# A nanobody against Roseiconus lacunae thioredoxin

Target, thioredoxin from Roseiconus lacunae: MKEIGESDFQSVVLDSEGVVLVDFWATWCGPCQRQGPVIDELSTEMGKQFVFAKVDIDQHPNLAYEYGIEALPTLMVFKGGKAVEQLVGMHDADQLRKSLESAAAE

Starting nanobody, numbered sequentially along the chain: QVQLQESGGGLVQAGGSLRLSCVASGRIVNLDLNVWFRQAPGKERKFVAAISEDLTTYAESVKGRFTISRDNAKNTVHLQMNSLKPEDTAVYYCHSKNFGGSRLYWGKGTQVTVSS

All structures and binding outcomes here are predictions, with no experimental measurements behind them.

## CDR1 and CDR3

Candidate 1 is p.Asn30Lys + p.Gly100Ala, in CDR1 and CDR3 respectively, where neither original residue has a stable target contact. The model finds it more likely to bind, and it becomes the baseline. The new residues make no stable contact either. Alanine might stiffen the loop, but neither change can be credited separately.

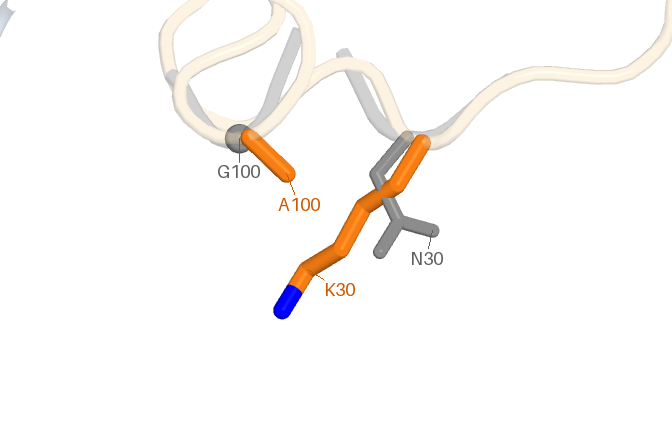
Close-up of p.Asn30Lys + p.Gly100Ala, with old side chains gray, new ones orange and no target residue (otherwise blue) near enough to draw. Throughout, dashed lines are the polar contacts of just the one model drawn; the text counts only contacts that most of the models share.

## CDR3 against target Trp28 and Leu72

Candidate 2 is p.Lys97Trp + p.Asn98Ile. In CDR3, Lys97 lies against target Trp28 and forms a salt bridge with target Asp58, while Asn98 only grazes Trp28. Predicted binding is far worse, so the baseline stays. The model cannot place this nanobody reliably; lost charge pairing and added bulk are plausible causes.

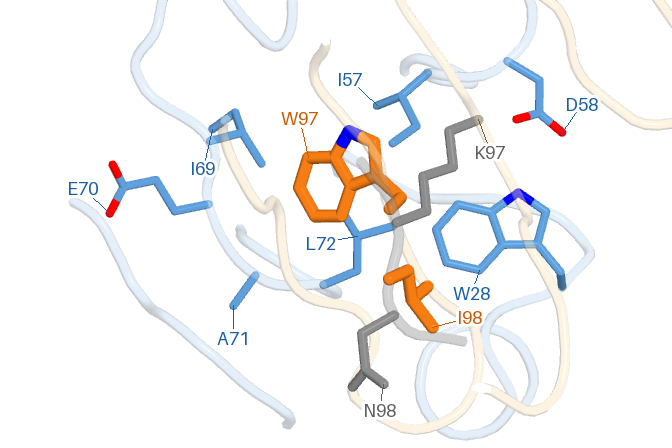
p.Lys97Trp + p.Asn98Ile near target Trp28, Ile57 and Asp58.

Candidate 3, p.Lys97Arg + p.Asn98Asp + p.Leu104Phe, also alters CDR3's Leu104, which nestles among target Trp28, Ile57, Ile69 and Glu70 and hydrogen-bonds to Glu70, backbone to backbone. The modelled interface deteriorates sharply, and the changes are dropped. No dependable pose emerges although arginine retains the charge. Phenylalanine may crowd the hydrophobic site, or Asp98 may disturb the loop.

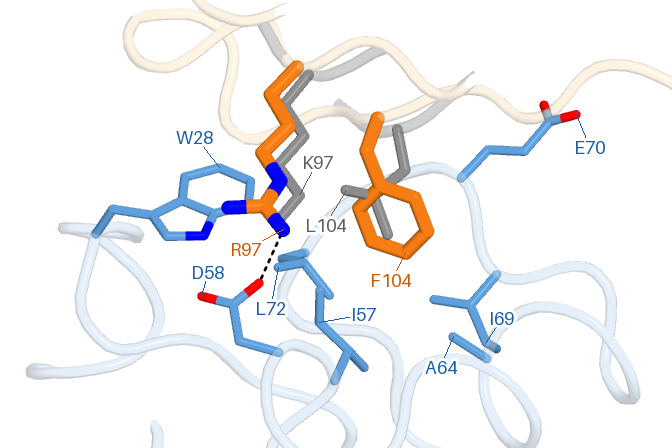
p.Leu104Phe and p.Lys97Arg with target Trp28, Ile57, Asp58 and Ile69.

Candidate 4 is p.Phe99Tyr + p.Arg103Lys, at CDR3 positions resting on target Trp28 and Ala71 respectively. The pair is predicted to be harmless but no help, and is not adopted. Both contacts persist, probably because the aromatic ring and the long basic side chain are conserved.

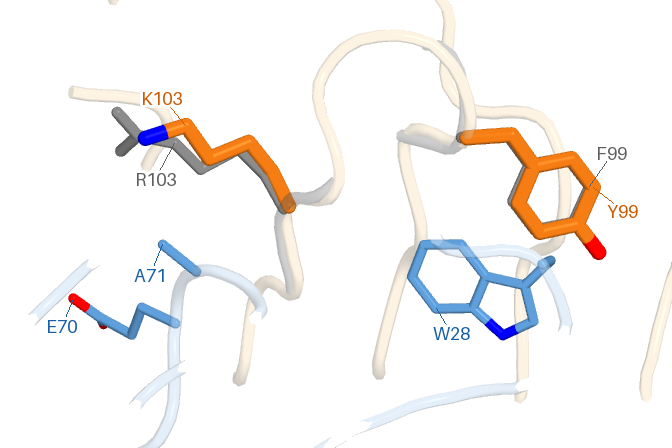
p.Phe99Tyr + p.Arg103Lys beside target Trp28, Glu70 and Ala71.

Candidate 5 is p.Ser102Gly + p.Leu104Phe. CDR3's Ser102 touches target Leu72 and shares a backbone hydrogen bond with it, while Leu104 bonds to target Glu70. This design is much less likely to bind, by the model, and is discarded. Its placement is uncertain: glycine could loosen the paired backbone, and phenylalanine could push it away.

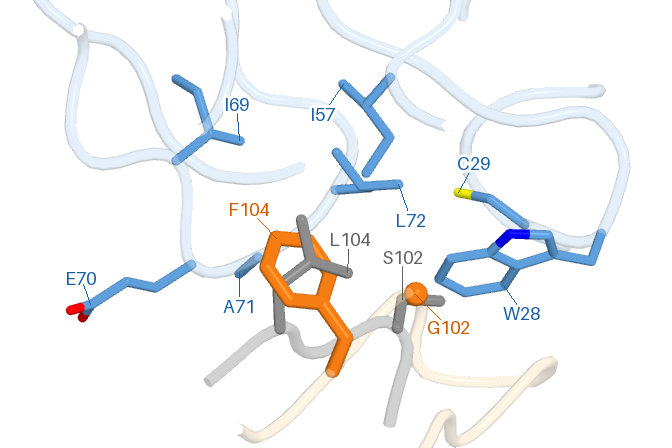
p.Ser102Gly + p.Leu104Phe near target Trp28, Ile69, Glu70 and Leu72.

## Positions across the three CDRs

Candidate 6 is p.Asn34Ser + p.Leu55Arg + p.Gly101Leu, in CDR1, CDR2 and CDR3 respectively. None of the old residues consistently touches the target. The modelled interface improves, and all three changes enter the baseline. The replacements also lack lasting contacts, leaving the gain unexplained.

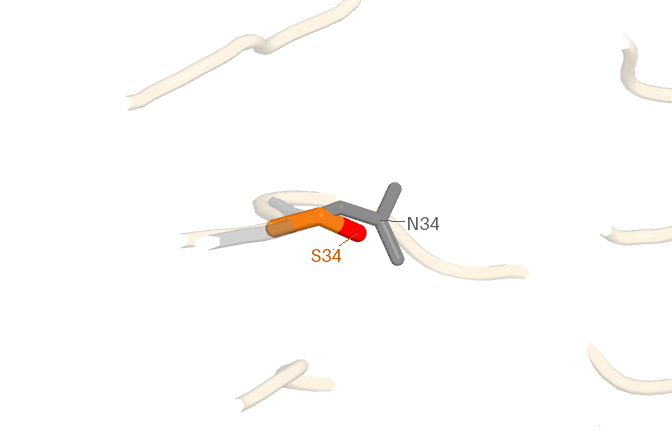
p.Asn34Ser, with no target residue close enough to show.

## CDR3 from Lys97 to Leu104

Candidate 7, p.Asn98Ile + p.Ser102Tyr + p.Leu104Tyr, replaces the residue skimming target Trp28 and those paired with the target backbone at Leu72 and Glu70. Leu104's side chain also reaches Leu72 in this baseline. The combination is predicted to be very harmful and is set aside. No convincing complex forms, perhaps because the tyrosines are too large for this close approach.

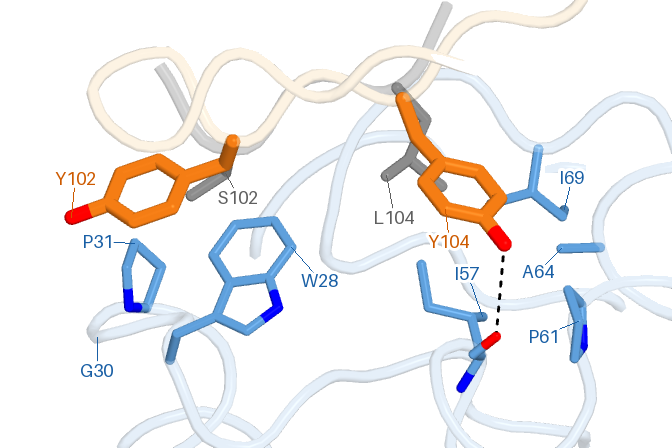
p.Ser102Tyr and p.Leu104Tyr near target Trp28, Pro31, Ile57 and Ile69.

Candidate 8 is p.Asn98Tyr alone, at a position that merely brushes target Trp28. It is predicted to diminish binding greatly, so Asn98 stays. The model finds no trustworthy pose. So marginal a contact hardly explains this; asparagine may instead support the shape of CDR3.

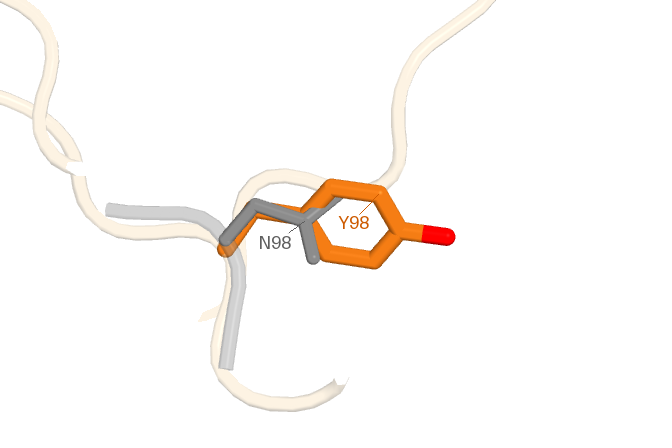
p.Asn98Tyr, with no target residue within drawing range.

Candidate 9, p.Lys97Ala, shortens the side chain that meets target Trp28 and Asp58. It is predicted to bind worse, and Lys97 is retained. Ala97 still touches Trp28, and the nanobody's framework Arg45 gains a contact with target Asn62, but the salt bridge is gone. That charge pair probably contributes, although the pose survives without it.

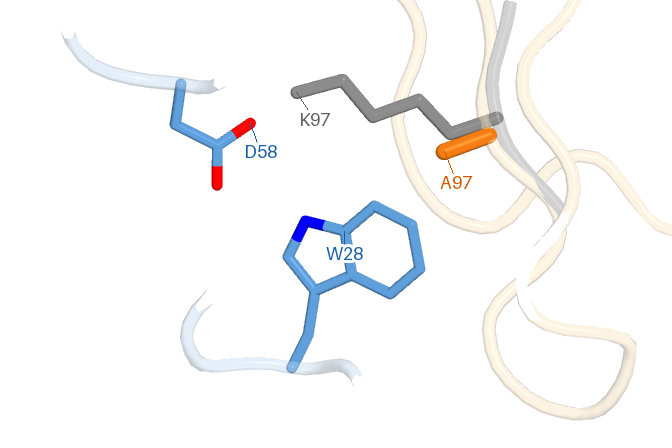
p.Lys97Ala beside target Trp28 and Asp58.

## CDR1 at position 33

Candidate 10 is p.Leu33Val, at a CDR1 residue with no persistent target contact. The change is predicted to boost binding and joins the baseline. Valine makes no such contact either, so any benefit is presumably indirect, perhaps through packing within the nanobody.

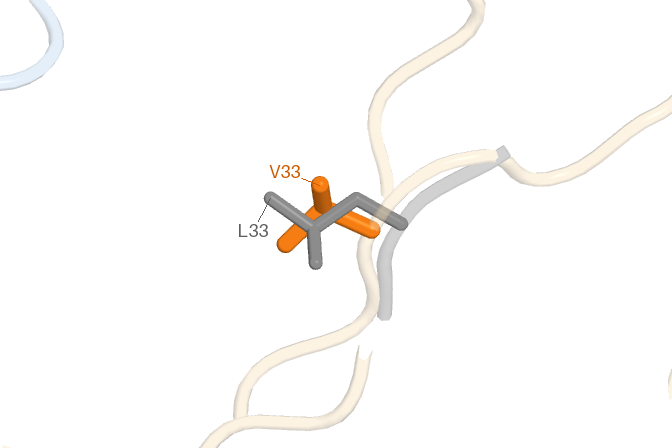
p.Leu33Val, with no target residue near enough to appear.

## CDR2 and the CDR3 contact surface

Candidate 11 is p.Phe99Leu + p.Leu104Phe, exchanging the identities of two residues that touch target Trp28. The model rates it far less likely to bind, and the baseline holds. It yields no reliable pose despite the unchanged composition, suggesting that each site needs a particular shape as well as hydrophobicity.

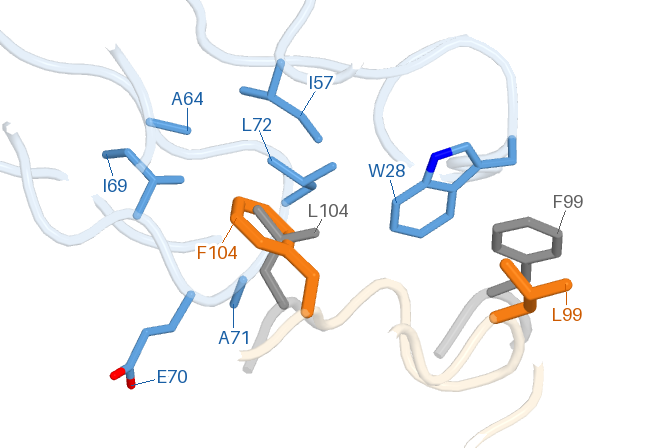
p.Phe99Leu + p.Leu104Phe with target Trp28, Ile57, Ile69 and Leu72.

Candidate 12 is p.Glu53Asp + p.Thr57Asp + p.Ser102Asn. The first two positions, in CDR2, have no regular target contact; Ser102 pairs with target Leu72. Predicted binding is essentially unchanged, and nothing is carried forward. The aspartates make no stable contacts. Asn102 preserves the Leu72 interactions and also reaches target Cys29 and Pro31, while the nanobody's Arg103 gains a hydrogen bond to the target's Glu70 backbone. Extra contacts need not mean a better design.

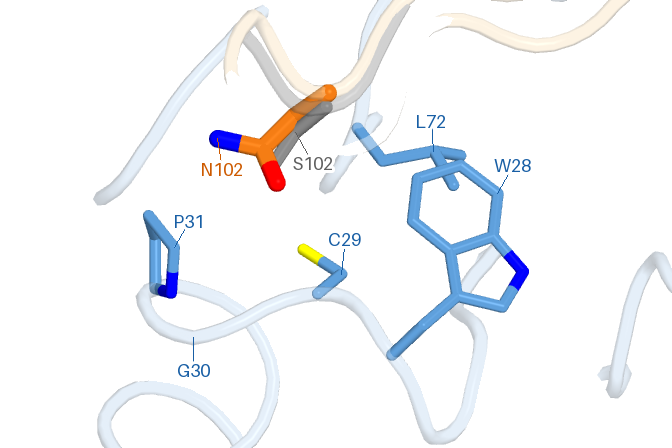
p.Ser102Asn beside target Cys29, Pro31 and Leu72.

Candidate 13, p.Lys97Tyr + p.Phe99Tyr + p.Ser102Gly, alters residues touching target Asp58, Trp28 and Leu72. The modelled interface deteriorates severely, and the baseline is kept. No clear pose remains. Since candidate 4 tolerates Tyr99, suspicion falls on the uncharged, bulky Tyr97 or the flexible Gly102.

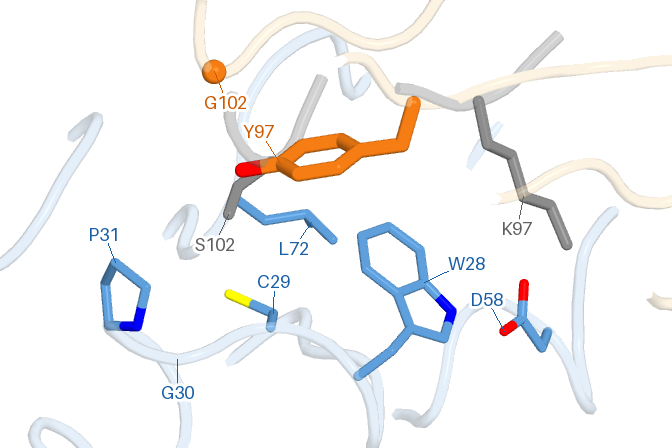
p.Lys97Tyr and p.Ser102Gly near target Trp28, Asp58 and Leu72.

Candidate 14 is p.Lys97His + p.Arg103Ile + p.Leu104Tyr, covering the salt bridge to target Asp58, the contact with target Ala71 and the hydrophobic site beside target Ile69. It is predicted to bind far worse and is dropped. Its docking is unresolved. Mostly neutral histidine is probably a poor partner for aspartate, and tyrosine may not fit leucine's space.

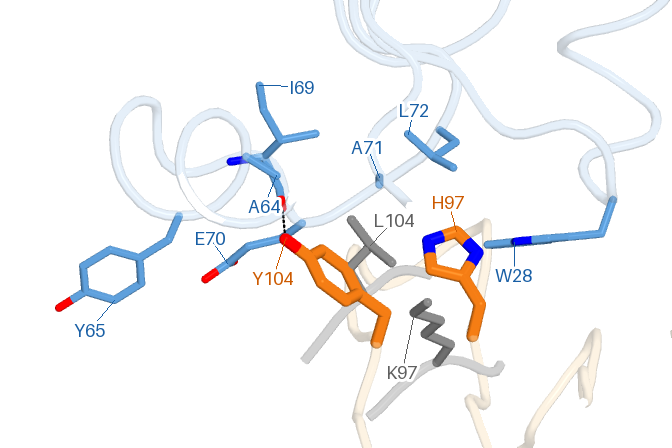
p.Lys97His and p.Leu104Tyr near target Trp28, Ile69 and Leu72.

Candidate 15, p.Phe99Ser + p.Ser102Ala + p.Arg103Lys, changes the residues lying on target Trp28, Leu72 and Ala71 respectively. Predicted binding falls steeply, so none is kept. The model settles on no pose. Candidate 4 accommodates Lys103, which points to the lost ring at 99 or the lost hydroxyl at 102.

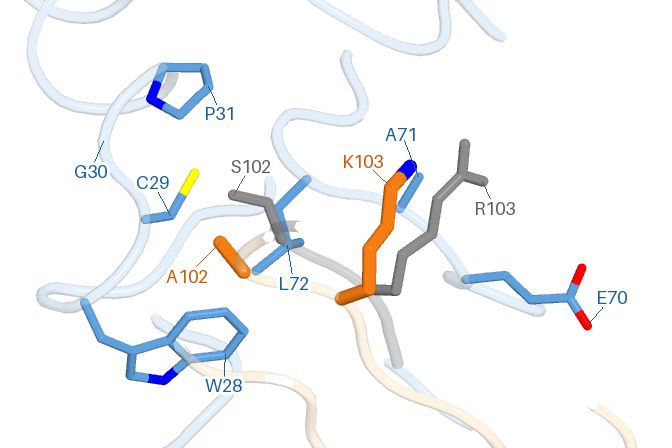
p.Ser102Ala and p.Arg103Lys, overlaid on the baseline pose, near target Trp28, Ala71 and Leu72.

Candidate 16 is p.Phe99Met + p.Ser102Val + p.Leu104His, affecting contacts with target Trp28 and the Glu70–Leu72 stretch. The model judges it very harmful, leaving the baseline in place. No credible arrangement is found, possibly because Trp28 loses an aromatic partner while polar histidine enters a hydrophobic site.

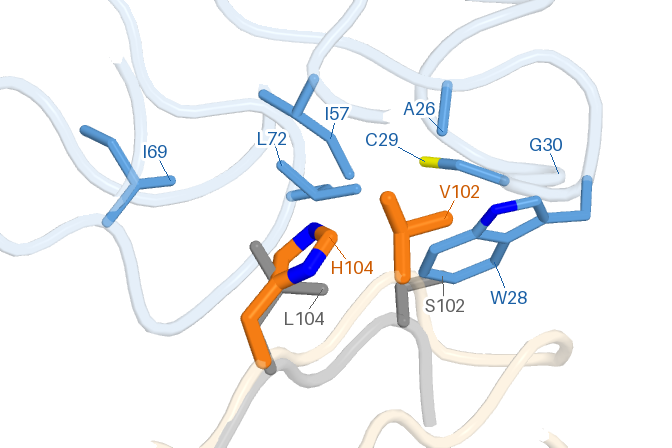
p.Ser102Val and p.Leu104His, superimposed on the baseline pose, with target Trp28, Ile57, Ile69 and Leu72.

Candidate 17, p.Lys97His + p.Ser102Phe + p.Leu104Asn, replaces the partner of target Asp58 and both residues paired with the Glu70–Leu72 backbone. It is predicted to diminish binding drastically and is not retained. The pose is indeterminate. Phenylalanine may crowd position 102, and asparagine offers little hydrophobic packing at 104.

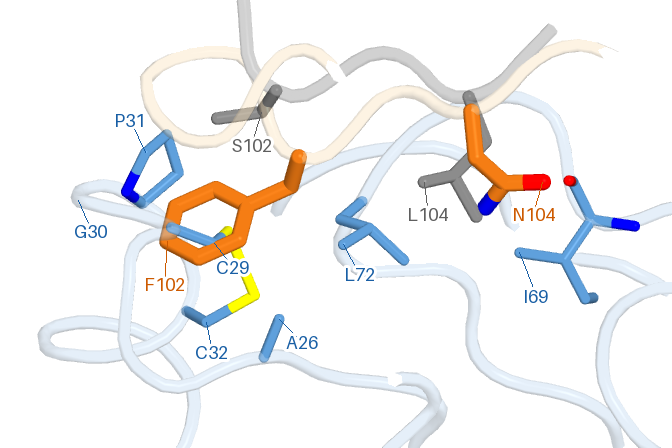
p.Ser102Phe and p.Leu104Asn, laid over the baseline pose, near target Cys29, Pro31, Ile69 and Leu72.

Candidate 18 is p.Ser102Thr + p.Arg103Val + p.Leu104Tyr, spanning the segment that runs along target Glu70, Ala71 and Leu72. By the model, binding becomes much less likely, and the baseline stands. There is no dependable pose to inspect. Tyr104 is a recurring suspect, though branching at 102 and 103 could also interfere.

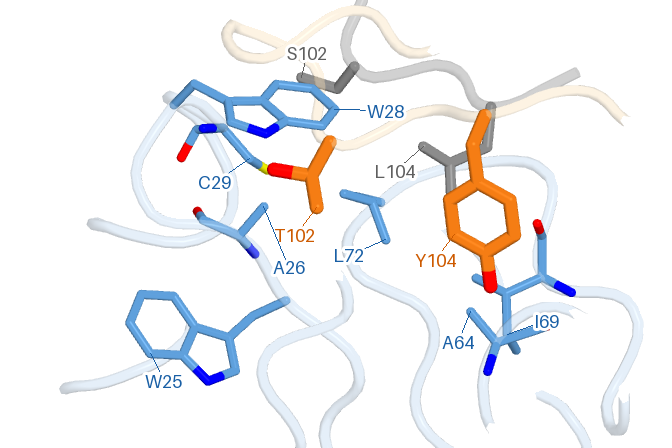
p.Ser102Thr and p.Leu104Tyr, placed on the baseline pose, near target Trp28, Cys29, Ile69 and Leu72.

Candidate 19 is p.Lys97Arg + p.Arg103Gly, at the residues meeting target Trp28 and Asp58, and target Ala71, respectively. The modelled interface deteriorates badly, and both changes are discarded. The nanobody cannot be placed with confidence. Arginine may fit less well than lysine, or glycine may give up packing and loosen the loop.

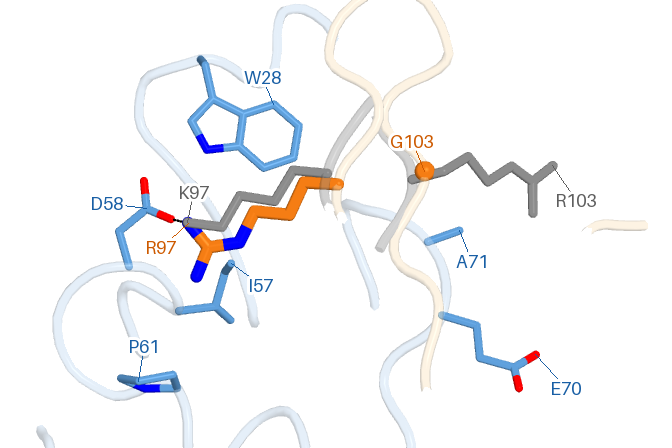
p.Lys97Arg + p.Arg103Gly near target Trp28, Asp58 and Ala71.

## The whole interface

The best design is candidate 10, carrying p.Asn30Lys + p.Leu33Val + p.Asn34Ser + p.Leu55Arg + p.Gly100Ala + p.Gly101Leu. It has a confidently modelled interface and is predicted to bind far better than the start, although none of these residues makes a stable target contact.

Final nanobody: QVQLQESGGGLVQAGGSLRLSCVASGRIVKLDVSVWFRQAPGKERKFVAAISEDRTTYAESVKGRFTISRDNAKNTVHLQMNSLKPEDTAVYYCHSKNFALSRLYWGKGTQVTVSS

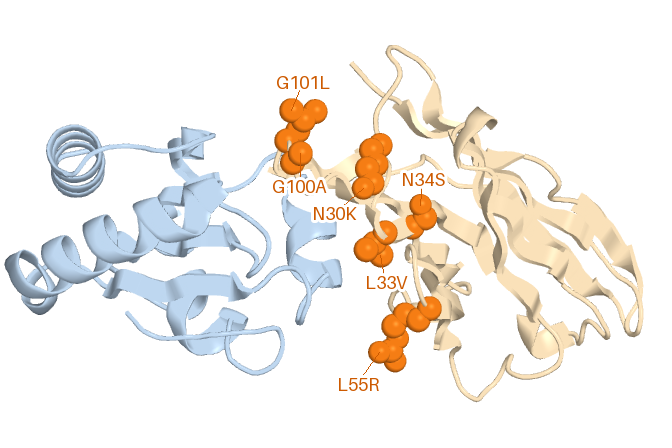
The final complex, with the target pale blue, the nanobody pale orange and side chains differing from the start as orange spheres.

The predictions favor preserving the CDR3 contacts and seeking gains at positions off the contact surface. Lysine at 97 suits target Trp28 and Asp58, with asparagine beside it at 98. Position 99 appears to need an aromatic ring against Trp28, either phenylalanine or tyrosine. A small polar residue at 102, serine or asparagine, and a long basic one at 103 suit target Leu72 and Ala71. Leucine at 104 fits among target Trp28, Ile57, Ile69 and Leu72 while pairing with the Glu70 backbone.

The framework completes the modelled interface. Its Phe37 rests on target Pro61, Arg45 meets target Asn62 and Tyr65, and Trp106 lies on target Ala64 and Tyr65 and hydrogen-bonds to the Ile69 backbone. Its Glu44 sits near the like-charged target Glu6. All of these positions remain untested.

The predictions argue against removing the charge at 97 or placing tyrosine at 98. They also disfavor glycine or bulky rings at 102 and every replacement tried at 104, although those changes occur only in combinations, so their individual costs are uncertain.